# A minibinder against an NSD-like PHD zinc finger protein

The binder covers a surface made largely of loops, where exposed hydrophobic side chains lie among acidic residues and a few arginines. That surface belongs to a histone-lysine N-methyltransferase NSD-like PHD zinc finger domain-containing protein from the PACMAD clade of grasses.

Target sequence: MEGGGGGGESPNGVVIDPVGLRGEDYDFDAELNDVVCALCGDGGDLLCCEGPCLRSFHATRASGHPSGCRSLGFTEAQVEAMQNFICHSCRNRQHRCASCGIRGSSGVGNHPQVFRCNHETCGRFYHASCISAELHPGDPAEAGRCRVRVAAGRPFWCRRPHRPRMGGIFY

The starting design, a helical minibinder of 84 residues: SKAFERVIDMGVRQAYADFLPELTEGFSKEDRKRFKKELFNVVLEYVKEKGITTLEELNEFVNSDEFIELAKEFTERFKEKLKQ

Predicted structure:
């Protein structure tokens, strides 16, 4: 079965006229994080990563217990004392490829190995080769061209199902 | 769509994962919310002034040393405002 939502990559990028964009028109307070725990897939009382992965987690054994989730292993006191939660992947710029499961470096610096999906609420990272094969199955020439574009930092939109976000409703 | 603004938002989130918690140590929860929102607005206005018009250019910028320096400069200005 094909994944949910559309997929693709931008050959040159869409030209946007940002002069008219205003900060107050952007809902910065929208809750974008996943409504399910990244460890077990269940909802409940979740701690949201403030980094770009948009993942959420059962932080403590108590919050994970109804789901049988091992949780992140924090104590209740540690969670109460947290100023910010940044997950290990985001703190170290090391994210698991959603396709192959192997971790790669991401973000600022030389030669990132994994790249973030450009769907606004997706949060998934992919190796350039992995996403290109998913977007162009059975077409090695086009997958090769796509890989070069993604590795160069061009935006792409994966085909995986859109994850429900905490504060949004689709229309 | 909000694709342009979302890239900025994700860039700010990555800066917060990388270096901003150390620079914003001691901010109240309310000041942190204000800080993140104001930084977003500063970045948006900055990219508008630079004439960045594509998602590729924007992705390059939010991953650049220039963005890091902008965020650090803003952080110092914000800290000065908090002393008032």
């Amino acid at each position: 079965m094909e994944g949910g939502g559309g997929g693709g990559e931008s050959p040159n990028g869409v030209v946007i006229d940002p002069v008219g964009l205003r900060g107050e028109d952007y809902d910065f307070d929208a809750e974008l994080n996943d409504v399910v725990c990244a460890l077990c897939g269940d909802g409940g009382d979740l701690l949201c990563c403030e980094g770009p992965c948009l993942r959420s987690f059962h932080a403590t054994r108590a919050s994970g217990h109804p789901s049988g989730c091992r949780s992140l292993g924090f104590t209740e006191a540690q969670v109460e004392a947290m100023q910010n939660f940044i997950c290990h992947s985001c703190r170290n710029r090391q994210h698991r490829c959603a396709s192959c499961g192997i971790r790669g470096s991401s973000g600022v610096g030389n030669h990132p190995q994994v790249f973030r999906c450009n769907h606004e609420t997706c949060g998934r990272f992919y190796h350039a080769s992995c996403i290109s094969a998913e977007l162009h199955p059975g077409d090695p020439a086009e997958a090769g061209r796509c890989r070069v574009r993604v590795a160069a930092g061009r935006p792409f939109w994966c085909r995986r199902p859109h994850r429900p976000r905490m504060g949004g409703i689709f229309y | 769509s909000k694709a342009f603004e979302r890239v900025i938002d994700m860039g700010v989130r990555q800066a917060y994962a990388d270096f901003l918690p150390e620079l914003t140590e001691g901010f109240s929860k309310e000041d942190r919310k204000r800080f993140k929102k104001e930084l977003f607005n500063v970045v948006l206005e900055y990219v508008k002034e630079k004439g960045i018009t594509t998602l590729e250019e924007l992705n390059e910028f939010v991953n650049s040393d220039e963005f890091i320096e902008l965020a650090k400069e803003f952080t110092e200005r914000f800290k000065e405002k908090l002393k008032q």

All structures here are models, and all effects on binding are predicted from them rather than measured. Each trial makes replacements in the parent, meaning the best design so far.

## Trial 1: K2L and L55I

Binder Lys2 hydrogen-bonds to the backbone of target Asp25 and rests on Tyr26, while binder Leu55 touches target Ile16. The variant is predicted to be on par with the parent, which stays.

Leu2 trades the lysine's contacts for a backbone hydrogen bond to target Glu120. Ile55 keeps target Ile16 and adds Pro155. Gains and losses may simply balance.

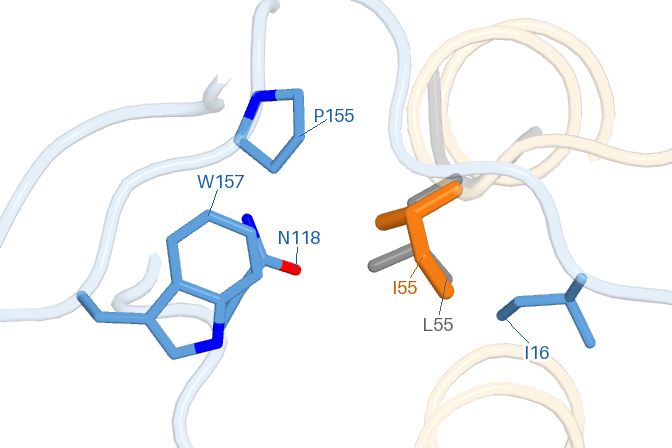
L55I near target Ile16 and Pro155, with the old side chain gray, the new one orange and target residues blue, as in all the close-ups. Dashes in these pictures mark polar contacts in a single prediction; only those that persist from model to model count as bonds in the text.

## Trial 2: R13I

Binder Arg13, on helix 1, lies against target Glu50, Gly51, Pro52 and Leu54. As long as R13I is included, the binder is expected to fall far short of the parent.

The variant has no reliable pose to inspect. A short, branched isoleucine probably lacks both the reach and the polar tip that suit arginine to this loop.

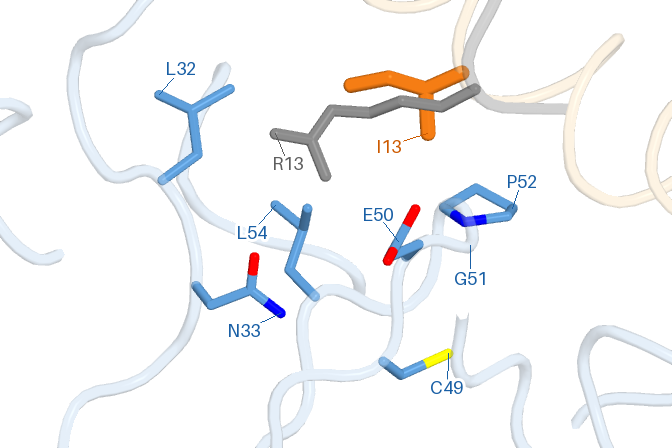
R13I with target Glu50, Gly51, Pro52 and Leu54.

## Trial 3: F4W and L44Y

Binder Phe4 sits against target Ile16, Pro18 and Leu21, and binder Leu44 against target Leu21 and Arg22. Versus the parent, the pair is predicted to bind far worse.

The model cannot place this binder with confidence. Both replacements add bulk around target Leu21, so crowding is plausible, but either could be responsible.

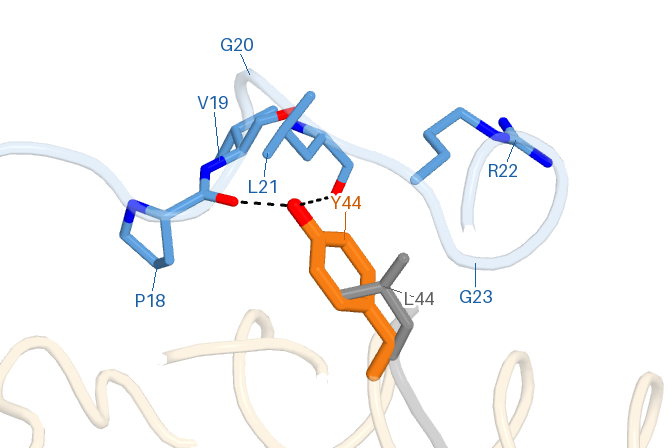
L44Y beside the target stretch from Pro18 to Gly23.

## Trial 4: E45L and S64N

Neither Glu45 nor Ser64 of the binder has a steady target contact. With both replaced, the modelled association seems to hold, and the parent stays.

Leu45 reaches target Leu21, but binder Phe4 and Glu5 lose it, so one hydrophobic contact may just displace others. Asn64 finds no steady partner.

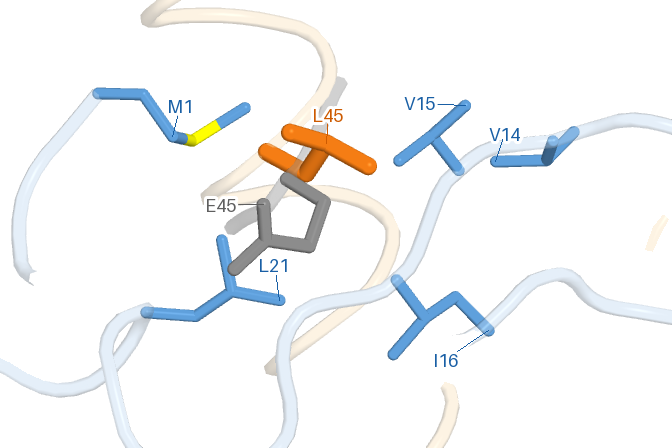
E45L near target Ile16 and Leu21.

## Trial 5: K2Q and D18N

Binder Lys2 contacts target Asp25 and Tyr26, and binder Asp18 forms a salt bridge with target Arg93. The prediction puts the variant level with the parent, which is kept.

Gln2 reproduces the lysine's contacts. Asn18 still touches target Arg93 but loses the salt bridge, while another appears between binder Arg6 and target Glu120. The original bridge seems either dispensable or compensated.

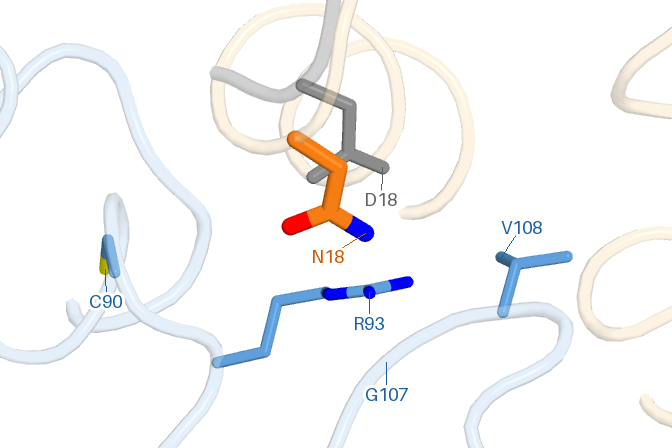
D18N near target Cys90 and Arg93.

## Trial 6: M10Q

Binder Met10 nestles against target Pro52, Leu54 and Arg116. Carrying M10Q, the binder is expected to underperform the parent.

No dependable pose emerges. Glutamine is about as long as methionine, so the likely problem is a polar amide on a largely nonpolar patch.

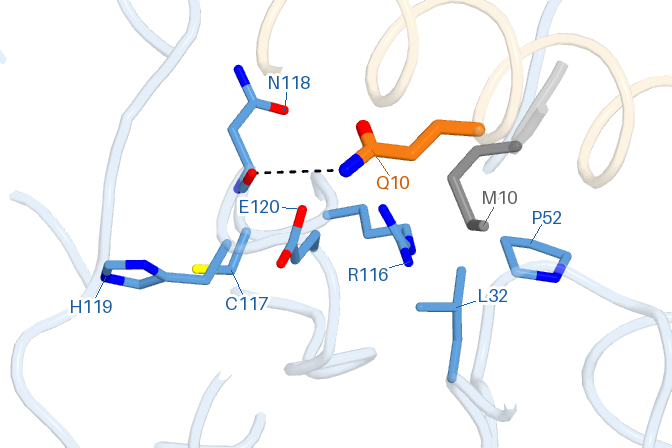
M10Q with target Leu32, Pro52 and Arg116.

## Trial 7: E5F

Binder Glu5 lies on target Leu21 and Tyr26. Compared with the parent, E5F is predicted to bind about equally well, and it is not kept.

The ring retains both partners and adds target Arg22 and Asp25. Elsewhere, binder Asp18 stops packing on target Arg93 and binder Phe27 loses its backbone hydrogen bond to target Gln83, perhaps offsetting the gain.

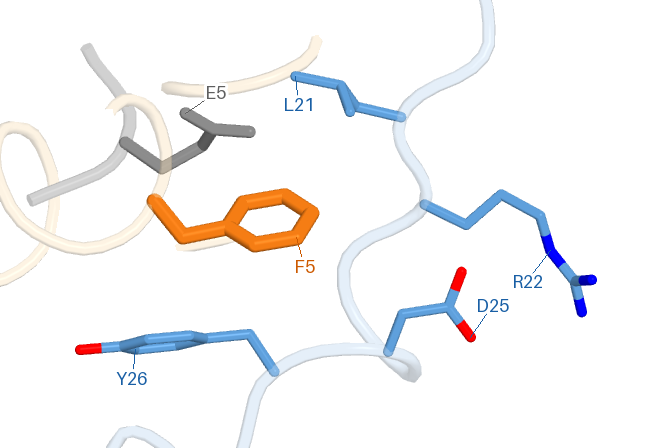
E5F with target Leu21, Arg22, Asp25 and Tyr26.

## Trial 8: M10W and I52T

Binder Met10 contacts target Pro52, Leu54 and Arg116, whereas binder Ile52 only grazes target Pro18. With these replacements, the computed association seems to deteriorate.

The pose is too uncertain to read. Taken with M10Q, this suggests that position 10 needs a side chain both nonpolar and slender, though I52T may contribute to the loss.

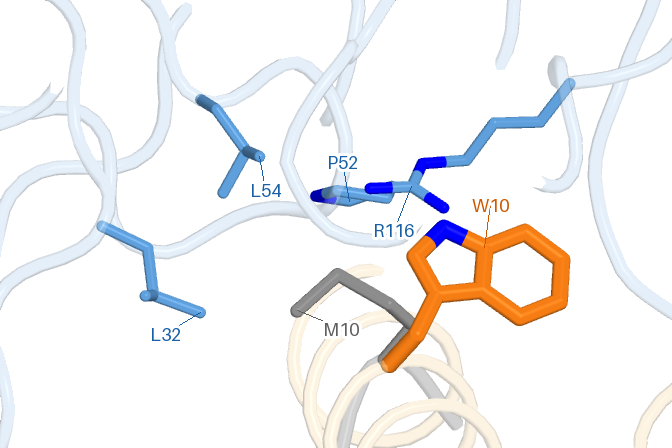
M10W with target Leu32, Pro52, Leu54 and Arg116.

## Trial 9: D9L

Binder Asp9 hydrogen-bonds to target Tyr26 and lies against both that ring and Phe28. The variant is predicted to bind more tightly and becomes the parent.

The pose shifts. Leu9 packs on target Phe28 and Leu32, and binder Met10 also reaches that leucine, while binder Phe4 leaves target Ile16, Pro18 and Leu21. Covering hydrophobic side chains with leucine, instead of putting a carboxylate on an already acidic stretch, probably outweighs the lost hydrogen bond.

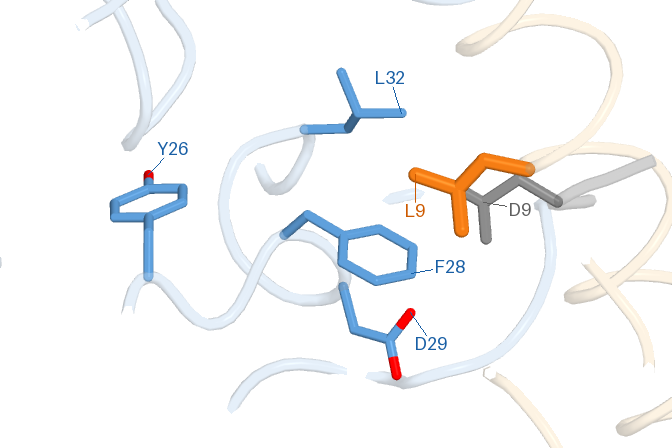
D9L with target Tyr26, Phe28, Asp29 and Leu32.

## Trial 10: Q14E

Binder Gln14 touches target Pro52. With Q14E in place, the binder is expected to be weaker than the parent, which stands.

Glu14 keeps the proline contact and gains a salt bridge to target Arg116, so the contacts do not explain the loss. The cost of partly burying a charge is one possibility.

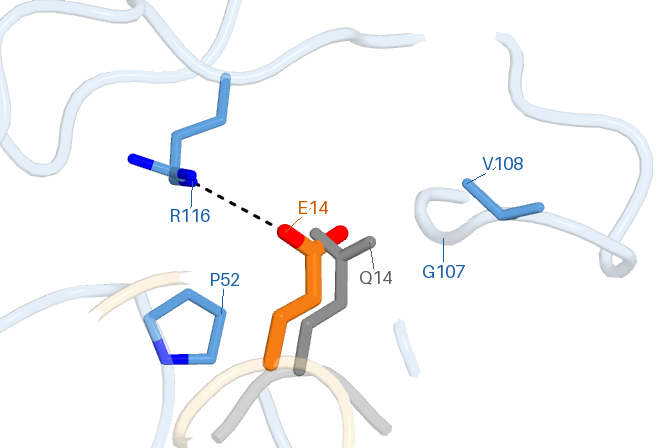
Q14E near target Pro52 and Arg116.

## Trial 11: E5Y and Y16N

In the current pose, binder Glu5 has no steady target contact, and binder Tyr16 leans on target Asn84 and Ile86. Versus the parent, the pair is predicted to bind better, and both replacements are carried forward.

Tyr5 has no steady contact either, while Asn16 hydrogen-bonds to target Asn84. The pose shifts, giving binder Arg13 a salt bridge to target Asp29 and taking binder Met10 off target Leu32. A smaller residue at 16 may let helix 1 settle differently, but neither replacement is tested alone.

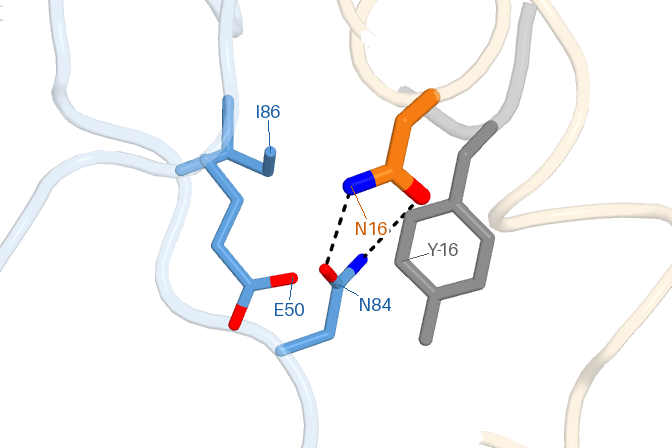
Y16N with target Glu50, Asn84 and Ile86, the old binder laid onto the new pose.

## Trial 12: A17L

Binder Ala17 sits against target Cys90. With A17L, the modelled association deteriorates sharply, and the parent is retained.

Leu17 contacts target Ile86 instead, and in the shifted pose binder Met10 loses target Pro52, Arg116 and Glu120, although it regains Leu32. The larger side chain probably levers helix 1 out of its seat.

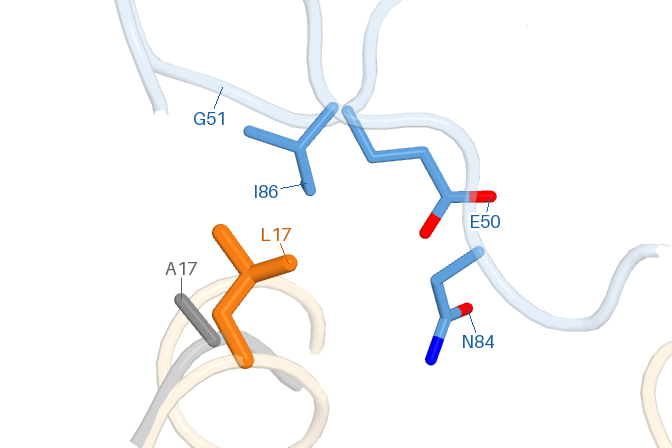
A17L with target Glu50, Gly51, Asn84 and Ile86, the old binder laid onto the new pose.

## Trial 13: R6Y and R32F

Binder Arg6 lies on target Leu32, Glu120 and Ile169, and binder Arg32 on target Gln83 and Asn84. The variant is predicted to bind more tightly and takes over as parent.

Both rings keep those partners, and Tyr6 adds a hydrogen bond to target Glu31. As the pose shifts, binder Lys2 and Asp18 gain salt bridges to target Glu31 and Arg93, respectively, while binder Asn59 and Glu60 lose their packing contacts. The arginines were apparently serving as packing surfaces, a job rigid rings may do better, though the credit cannot be divided.

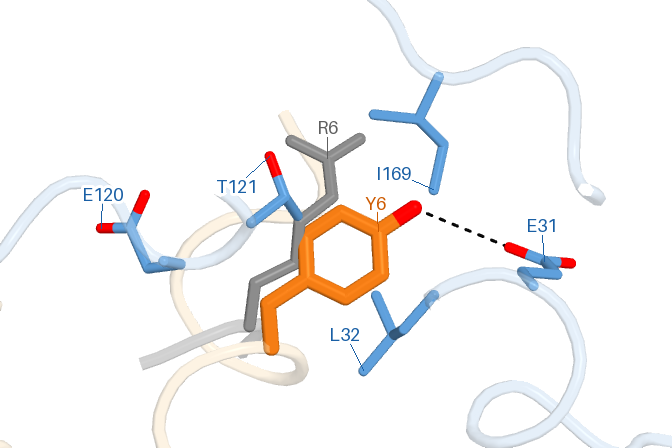
R6Y with target Glu31, Leu32, Glu120 and Ile169.

## Trial 14: F27M

Binder Phe27 only brushes target Gln83. With F27M included, the binder is expected to track the parent closely, so the parent stays.

Met27 makes a backbone hydrogen bond to target Gln83, which needs no particular side chain. Binder Tyr5 loses target Phe28 and binder Leu44 loses target Leu21, perhaps cancelling any benefit.

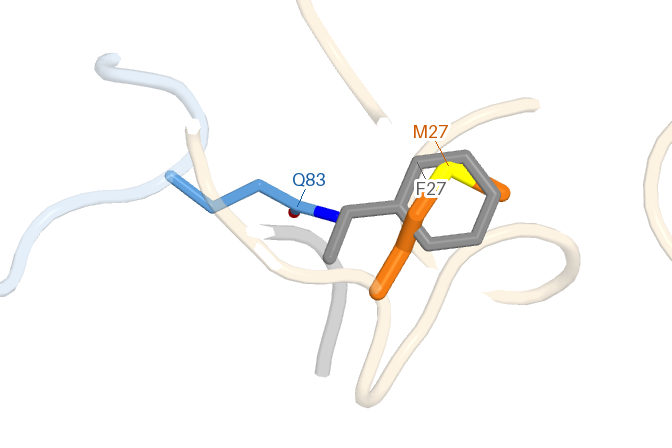
F27M beside target Gln83.

## Trial 15: K29F and F32Q

Binder Lys29 hydrogen-bonds to the backbone of target Glu80 and lies along Met82 and Gln83, while binder Phe32 covers target Gln83 and Asn84. Against the parent, the pair is predicted to bind worse, and it is dropped.

Phe29 retains only target Gln83, and Gln32 hydrogen-bonds to that same residue but leaves Asn84. The pose shifts, and binder Lys2 loses its salt bridge to target Glu31. A thinner grip around target Gln83 could explain the result, with either replacement or both responsible.

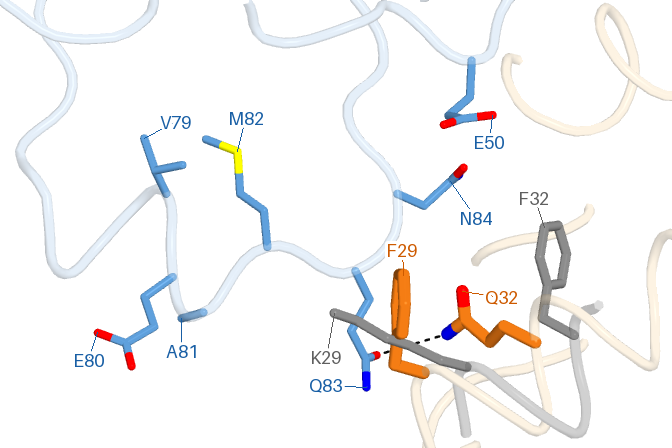
K29F and F32Q with the target stretch from Val79 to Asn84.

## What this target wants from a binder

The best design comes from trial 13 and carries E5Y, R6Y, D9L, Y16N and R32F. It is predicted to bind far better than the start, with a confidently modelled interface.

Final sequence: SKAFYYVILMGVRQANADFLPELTEGFSKEDFKRFKKELFNVVLEYVKEKGITTLEELNEFVNSDEFIELAKEFTERFKEKLKQ

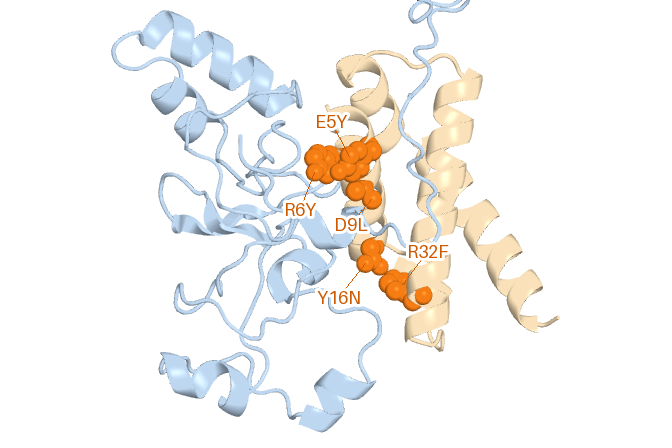
The whole final complex, with the target pale blue, the binder pale orange and side chains that differ from the start as orange spheres.

The predictions favor an interface carried by binder helix 1. Position 9 suits leucine, against target Phe28 and Leu32, and position 10 suits a slender, nonpolar methionine on target Pro52 and Leu54. Position 13 favors arginine, which in the final model pairs with target Asp29 and hydrogen-bonds to Asn33 and the backbone of Asp29, Cys49 and Gly51. Position 17 is best kept small, and glutamine is preferred to glutamate at 14.

With less certainty, because they were tested in pairs, the models favor tyrosines at binder positions 5 and 6, asparagine at 16, and Lys29 with Phe32 on helix 3 around target Gln83. Binder positions 2, 18, 27, 45, 55 and 64 appear tolerant of the replacements tried.

The predictions argue against a short hydrophobic residue at binder position 13, a polar or probably a bulky one at 10, leucine at 17, and enlarging 4 and 44 together. They also show that an added salt bridge or hydrophobic contact need not improve the interface as a whole.